Mutating a minibinder against an Erysipelothrix acetyltransferase

The target is a GNAT family acetyltransferase from Erysipelothrix, possibly just one domain of it: MITYKQNVDLELNDVLKLYNDAGWYAYTNNPEKLMRAIKNSMITLTAWNGNQLVGLIRAVGDQETILYIQDLLILSDRQRQGIGKTLLLTLLSLYPDVRQTVLITDNNPKLIAFYKSVPMKFIEDAQGKCFVKYRKEI

The starting binder is: MIRVKIYKNLGYLLLVKVPDGDDEKEIAIWINEDGEFDAIIVPNGKEKIYFLVEDEEDKELARKIVAEVLKKIAEGYEDEEIEIKVN

Predicted starting complex, target first:
Amino acid sequence: MITYKQNVDLELNDVLKLYNDAGWYAYTNNPEKLMRAIKNSMITLTAWNGNQLVGLIRAVGDQETILYIQDLLILSDRQRQGIGKTLLLTLLSLYPDVRQTVLITDNNPKLIAFYKSVPMKFIEDAQGKCFVKYRKEI
Amino acid sequence: MIRVKIYKNLGYLLLVKVPDGDDEKEIAIWINEDGEFDAIIVPNGKEKIYFLVEDEEDKELARKIVAEVLKKIAEGYEDEEIEIKVN
């Protein structure tokens, strides 16, 4: 049975397993910064199989006008069980009055189809543009 | 009576409270602009959430709730909160 928790303290090894499973090595190569980023997030929702961390979504924002969804990760052997959709829909349901909820994802058809399956759209369909500045390292 | 709070945002979000004995079952239902929906049960609070795909009774309840709410919206109901009865 999968259980879900809000804003629990996370152990480094659980986080590293999840992020490494996703191939996010730039993050896990700097584990202290990653753990500080998670701790400083406005909200983190986690999915658990017993004591095993199997999924995580985290967001930053002001709780009133803006949410930025930074991470949504599910262990690869736990995908296709609705965990990612549950985490995302739960996050959106907790902040129904926030005007702007935003994320950036890879140009990957599977990820695009996933995000189109929830009440989100491309910024261009809302007549907007997005500007980014990337640093190569985390 | 089932209580529903309605948010209009890229379709609708319904925050639904269903009587369950002396307690309440909480359901969040997202309806897209095409009328398709996904539903999540939140048993006894925010820390324990299941996607409804697995429980046929909850899927059928969600379908009935969506049908009744969309009917009221089509009839011009504009309140943010409604009470409904499903059969």
């Amino acid at each position: 049975m999968i259980t879900y928790k809000q804003n629990v303290d996370l152990e480094l090894n659980d986080v590293l397993k999840l992020y490494n499973d996703a191939g996010w090595y730039a993050y896990t190569n700097n584990p202290e910064k990653l753990m500080r980023a998670i701790k400083n997030s406005m909200i983190t929702l986690t999915a658990w199989n017993g004591n095993q961390l199997v999924g995580l979504i985290r967001a930053v924002g002001d709780q009133e006008t803006i949410l930025y969804i930074q991470d949504l990760l599910i262990l690869s052997d736990r995908q296709r069980q609705g965990i990612g959709k549950t985490l995302l829909l739960t996050l959106l349901s907790l902040y129904p009055d926030v005007r702007q909820t935003v994320l950036i994802t890879d140009n990957n058809p599977k990820l695009i189809a996933f995000y189109k399956s929830v009440p989100m759209k491309f910024i261009e369909d809302a007549q907007g543009k997005c500007f980014v500045k990337y640093r190569k390292e985390i | 009576m089932i209580r529903v709070k309605i948010y209009k945002n890229l379709g609708y979000l319904l925050l639904v409270k269903v009587p369950d004995g002396d307690d309440e079952k909480e359901i969040a239902i997202w309806i897209n602009e095409d009328g398709e929906f996904d539903a999540i049960i939140v048993p006894n609070g925010k820390e324990k959430i299941y996607f409804l795909v697995e429980d046929e009774e909850d899927k059928e309840l969600a379908r009935k709730i969506v049908a009744e709410v969309l009917k009221k919206i089509a009839e011009g109901y504009e309140d943010e909160e409604i009470e409904i009865k499903v059969n």

All structures and outcomes here are computed predictions, and none comes from measurement.

Q: Does mutating the binder with D20->E + A39->L improve predicted binding over the starting design?

A: Yes, predicted binding improves, and both mutations are kept. Neither position, on binder strands 2 and 4, touches the target steadily before or after. Nearby, binder L13 and W30 gain packing against target S93, and W30's hydrogen bond moves from S93 to the target's L89 backbone. The benefit may be indirect, and neither mutation can be credited alone.

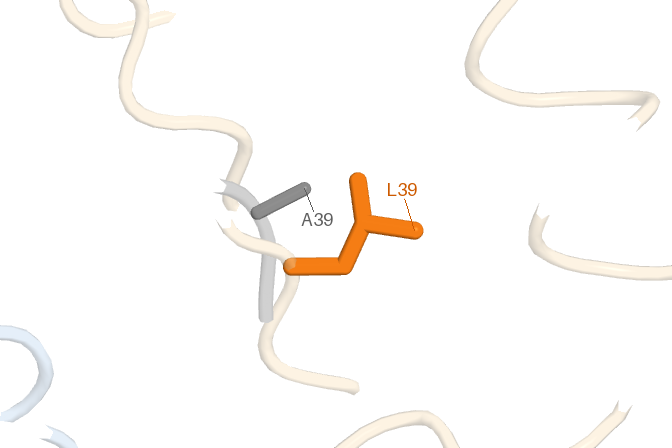
A39->L, with no target residue near enough to draw; close-ups show old side chains in gray, new ones in orange and target residues in blue. These views use one predicted model apiece and draw its polar contacts as dashes; the text follows the consensus of the predictions, so the two can differ.

Q: Could P43->K boost the predicted affinity?

A: Yes, it likely does, and K43 is carried forward. Neither side chain at this strand 4 position makes lasting target contact, and binder L10 even loses target K121, so the contacts leave the gain unexplained. Proline often suits strands poorly, so lysine may help the fold.

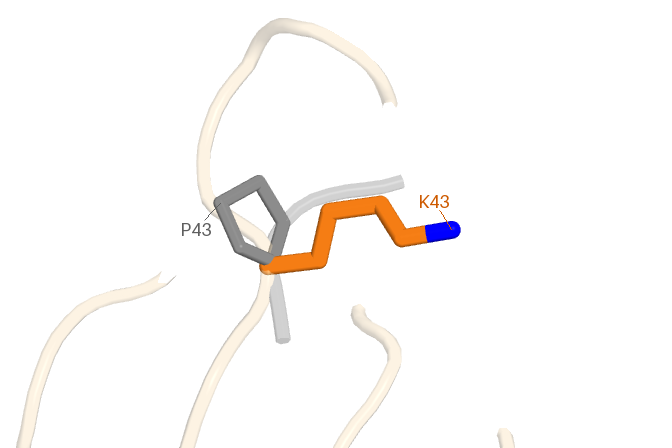
P43->K, with no target residue close enough to show.

Q: Is the I49->T design predicted to bind worse than the best design so far?

A: No, they are comparable, and I49 stays. On binder strand 5, both residues only graze target T3, Y4 and K5. Both are beta-branched and suit a strand, which may make the swap easy to absorb.

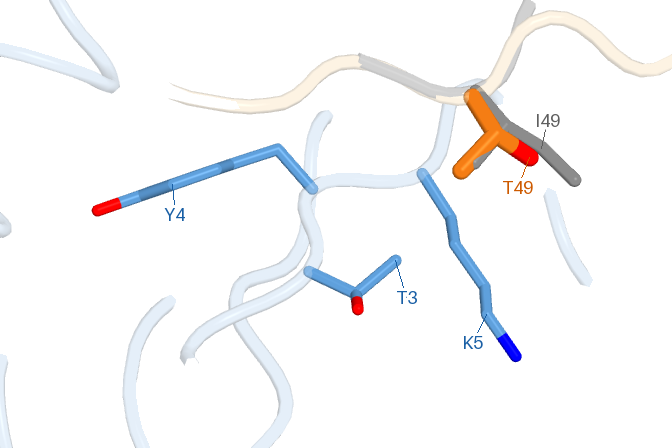
I49->T beside target T3, Y4 and K5.

Q: Does Y7->F + D38->N make the modelled binder stick better?

A: No, predicted binding worsens, so the pair is dropped. On strand 1, F7 rests against target P96 as tyrosine did. On strand 4, neutral N38 gives up aspartate's salt bridge to target K85 and touches L89 instead. The lost charge pairing is a plausible cause, though the mutations are not tested separately.

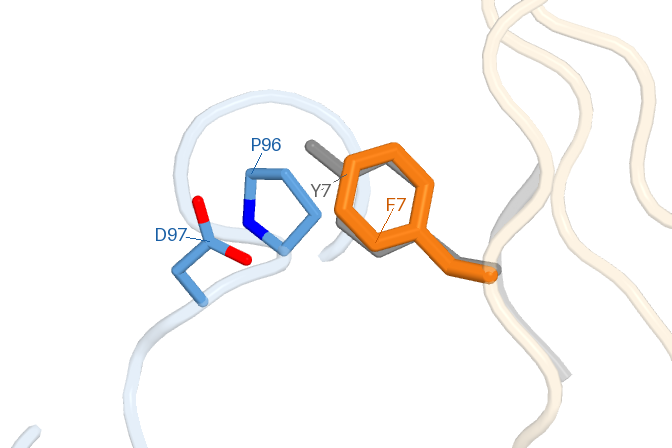
Y7->F with target P96 and D97.

Q: Could L10->M + Y50->R raise the expected affinity?

A: No, it is predicted to fall sharply, and neither is kept. In a binder loop, M10 retains target P119 and M120 and adds K121. On strand 5, Y50 pairs backbone to backbone with target Y4, packs against Y4, T90 and L94, and hydrogen-bonds to Q6, whereas R50 merely brushes Y4.

The binder shifts, losing contacts from its L39 and I41 to the target helix, while its D38 and I40 pick up target L89. A flexible, charged arginine probably suits this largely nonpolar site poorly, although M10 may contribute.

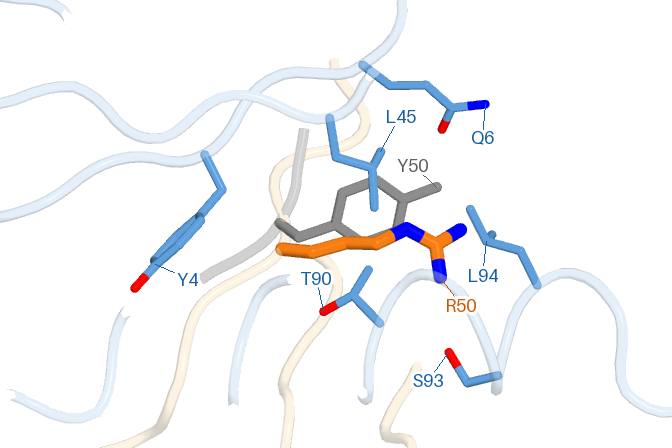
Y50->R among target Y4, Q6, T90 and L94.

Q: Is Y7->I + W30->I a weaker predicted binder than the best design so far?

A: Yes, far weaker, and it is set aside. Binder Y7 lies against target P96, while W30, on strand 3, covers target L89, L92, S93 and P119 and hydrogen-bonds to the L89 backbone. With both aromatic residues replaced, no binding arrangement is predicted reliably, so new contacts cannot be described or the damage apportioned.

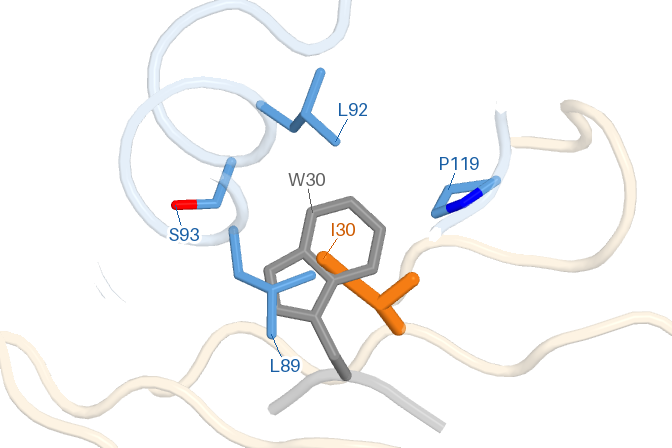
W30->I with target L89, L92, S93 and P119.

Q: Does F37->I strengthen predicted binding?

A: Yes, it does, and this becomes the best design so far. Position 37 sits in a binder loop and has no persistent target contact with either residue. However, binder L39 gains packing against target K85, and binder I41 against L89. Isoleucine may let the adjoining strand 4 settle closer to the target helix.

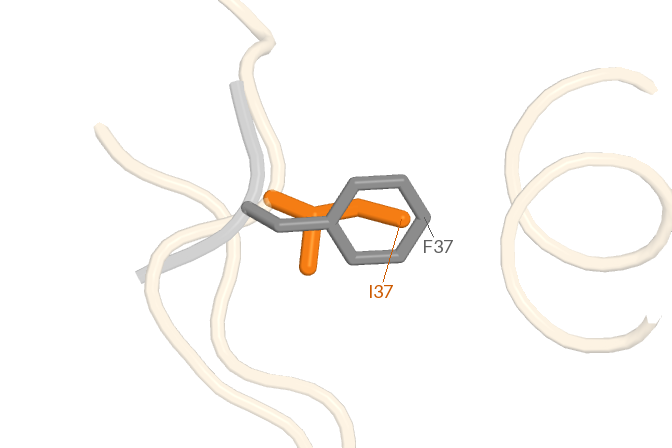
F37->I, with no target residue within drawing range.

Q: Could W30->R boost the computed affinity?

A: No, it likely reduces it greatly, so W30 stays. Arginine still reaches target L89 and P119 but loses L92, S93 and the hydrogen bond to the L89 backbone. Binder L39 and I41 also lose their newly gained contacts. Length and hydrogen-bond donors apparently cannot replace a broad, flat ring on this mostly hydrophobic patch.

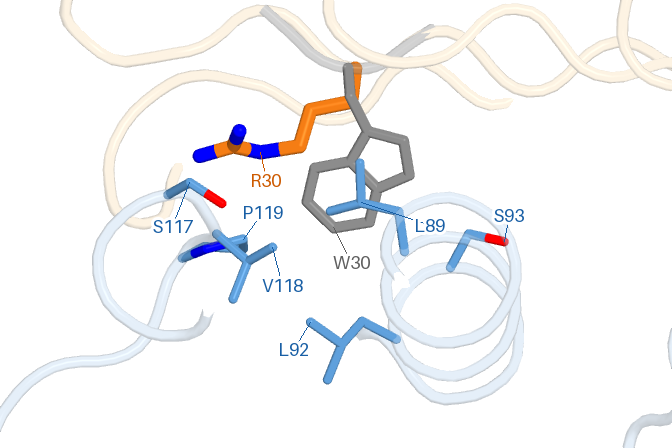
W30->R facing target L89, L92, S93 and P119.

Q: Is W30->V + Y50->F predicted to bind worse than the best design so far?

A: Yes, worse, and it is not kept. Of tryptophan's target contacts, V30 retains only packing against L89. F50 preserves the backbone pairing and the packing with target Y4, T90 and L94, but lacks the hydroxyl to bond with Q6. Binder L39 and I41 again release target K85 and L89. Position 30 gives up more, making it the likelier cause.

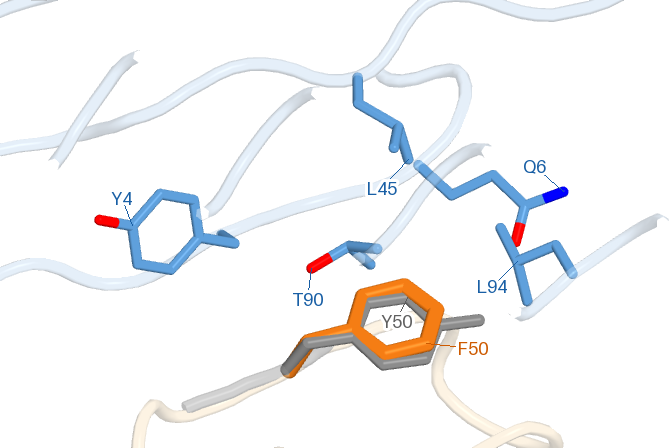
Y50->F, paired here with W30->V, near target Y4, Q6, T90 and L94.

Q: Does A28->I + Y50->F make the modelled binder hold on more tightly?

A: No, predicted binding stays roughly where it was, and neither is adopted. On strand 3, I28 packs against target S93, which alanine hardly reaches. F50 again keeps its packing and loses the bond to target Q6, while binder I41 loses target L89. The tyrosine ring seems more important than its hydroxyl, though I28 could be masking a cost.

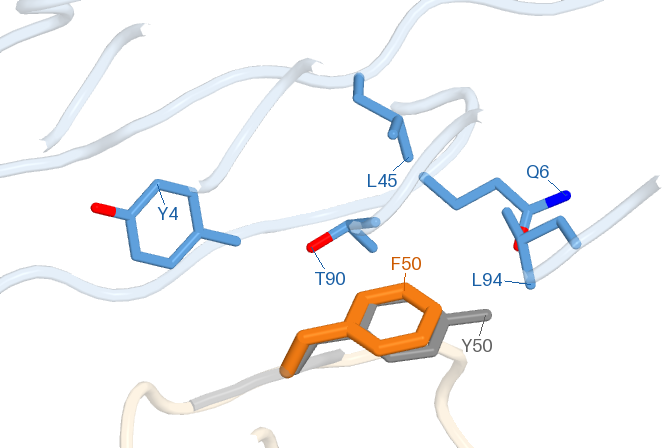
Y50->F, paired here with A28->I, near target Y4, Q6, T90 and L94.

Q: Could W30->V alone increase the predicted affinity?

A: No, a large drop is predicted, and tryptophan remains. Valine touches only target L89 and cannot form the hydrogen bond, and the same binder L39 and I41 contacts disappear. Hydrophobicity without tryptophan's size appears insufficient. The contacts do not explain why the loss is milder when Y50->F accompanies it.

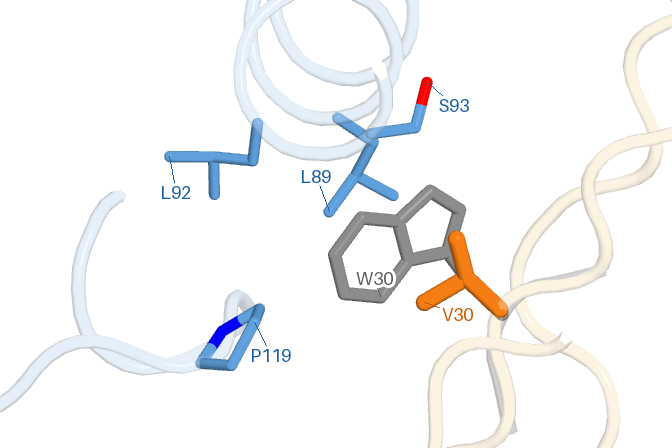
W30->V beside target L89, L92, S93 and P119.

Q: Is the Y50->L design expected to bind worse than the best design so far?

A: Yes, much worse, so Y50 is retained. Leucine keeps the backbone pairing with target Y4 and touches T90, but loses the packing against Y4 and L94 and the bond to Q6. Binder L52 picks up target Y4, yet binder F51 loses target M1, and strand 4 loosens again. Since phenylalanine preserves the packing, an aromatic ring probably fits best between the target's strand and helix.

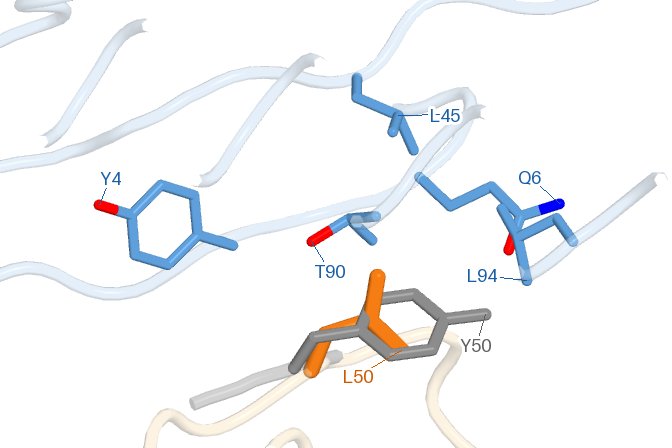
Y50->L among target Y4, Q6, T90 and L94.

Q: Does K43->P + F51->E improve predicted binding?

A: No, it makes it far worse, and both are discarded. On strand 5, F51 lies against target M1 and T3, while charged E51 holds neither. P43 makes no steady target contact but undoes an earlier gain, and binder L39 and I41 lose target K85 and L89. Both mutations may contribute.

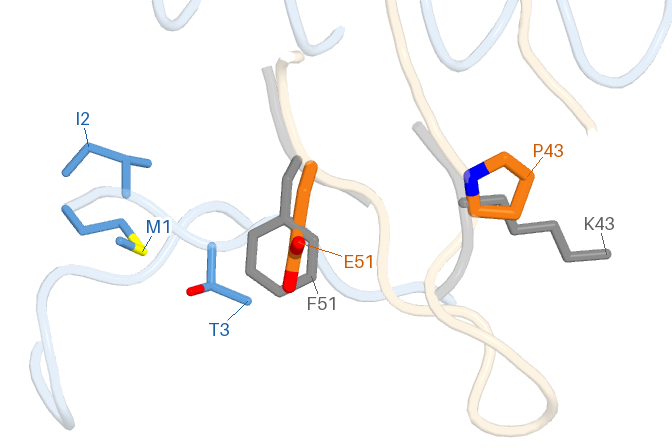
F51->E + K43->P, with target M1, I2 and T3.

Q: Could E26->K boost the modelled affinity?

A: No, predicted binding stays level, and E26 remains. Neither residue at this strand 3 position engages the target consistently, which probably explains why reversing the charge matters so little.

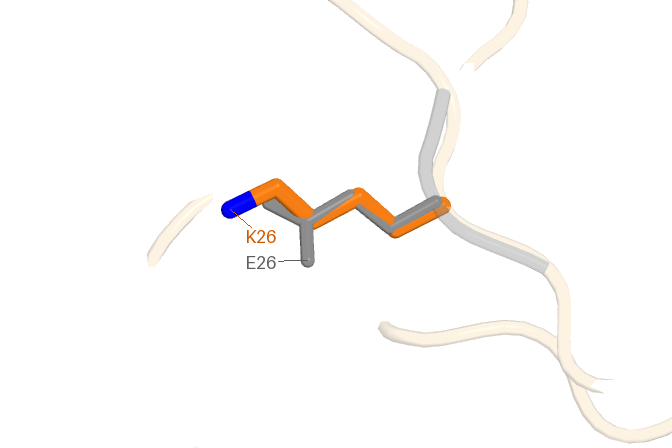
E26->K, with no target residue near enough to appear.

Q: Is L15->N + K48->Q predicted to bind worse than the best design so far?

A: Yes, it is worse and goes no further. In a binder loop, Q48 keeps lysine's packing and backbone pairing with target Q6. On strand 2, L15 only skims target S93 and P96, whereas N15 hydrogen-bonds to the S93 backbone. Binder Y7 loses target D97. The new bond may not repay the cost of taking a polar group out of water, but neither mutation is isolated.

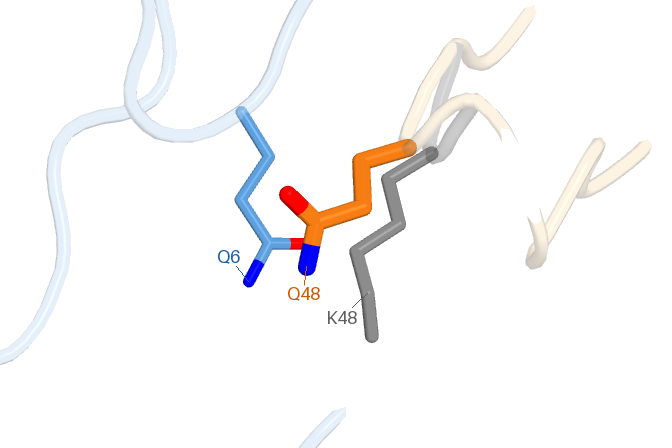
K48->Q next to target Q6.

Q: Does L10->Y make the binder stick better in the prediction?

A: No, predicted binding is about the same, so L10 stays. Tyrosine keeps target P119 and trades M120 for K121, while binder E33 gains a salt bridge to K121. The gains and the loss at this target loop may simply cancel.

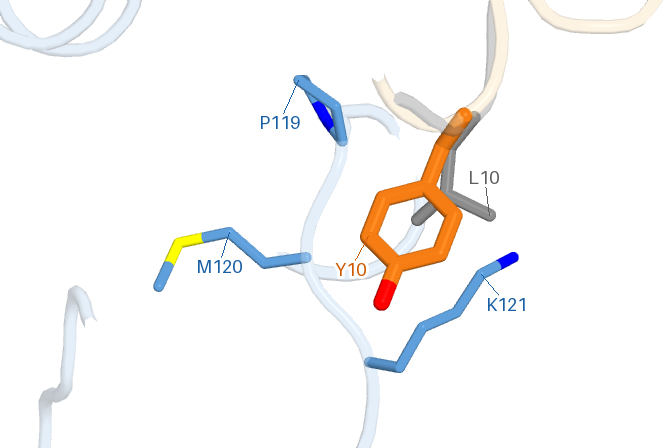
L10->Y with target P119, M120 and K121.

Q: Could N9->S raise the predicted affinity?

A: No, it likely stays level, and N9 is retained. Both small polar residues in this binder loop make only glancing contact with target P119, so little seems to be at stake.

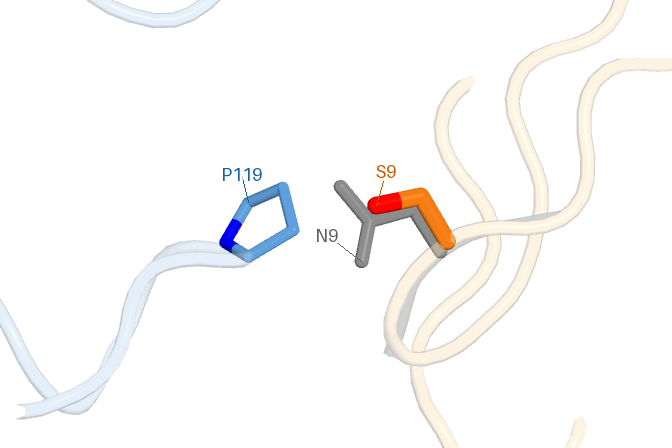
N9->S near target P119.

Q: Is L15->F a weaker predicted binder than the best design so far?

A: Yes, far weaker, and it is not adopted. Phenylalanine packs against target S93 and P96, which leucine scarcely reaches, but binder L39 and I41 lose target K85 and L89. The larger ring may prop the sheet away from the helix, so added local contact need not help overall.

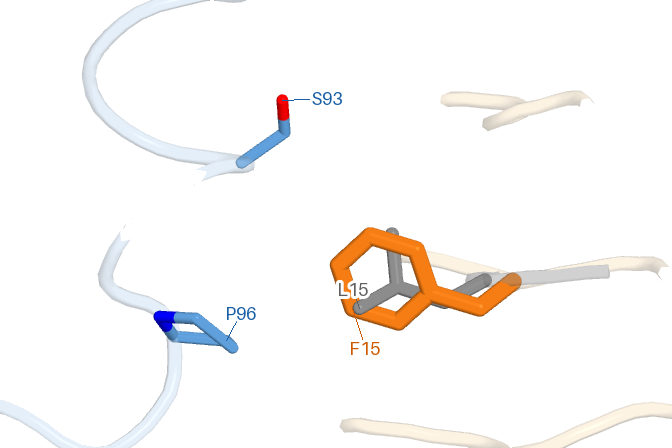
L15->F against target S93 and P96.

The best design overall carries D20->E + F37->I + A39->L + P43->K. It is predicted to bind far better than the start, with a confidently modelled interface.

Its sequence is: MIRVKIYKNLGYLLLVKVPEGDDEKEIAIWINEDGEIDLIIVKNGKEKIYFLVEDEEDKELARKIVAEVLKKIAEGYEDEEIEIKVN

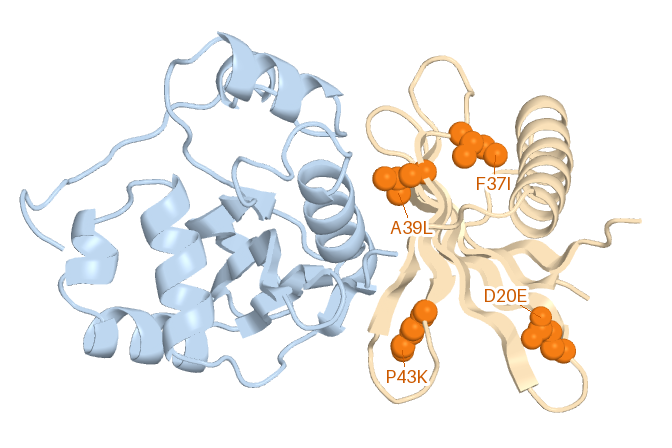
The final complex, with the target pale blue, the binder pale orange and side chains that differ from the start as orange spheres.

For this target, the predictions favor a binder sheet with aromatic anchors: tryptophan at 30 over target L89, L92, S93 and P119, and tyrosine, or possibly phenylalanine, at 50 against target Y4, T90 and L94. Backbone bonds from binder 48 and 50 pair with target Q6 and Y4. Hydrophobic L39 and I41 cover the target helix, with I37 and K43 apparently helping indirectly.

Less direct evidence favors keeping acidic D38 opposite target K85, aromatic F51 against target M1 and T3, and Y7 against target P96 and D97. Binder positions 9, 10, 26 and 49 tolerate the single swaps tried. The predictions argue against small or charged residues at 30, nonaromatic residues at 50, proline at 43, and a bulky ring, or perhaps a polar group, in place of L15.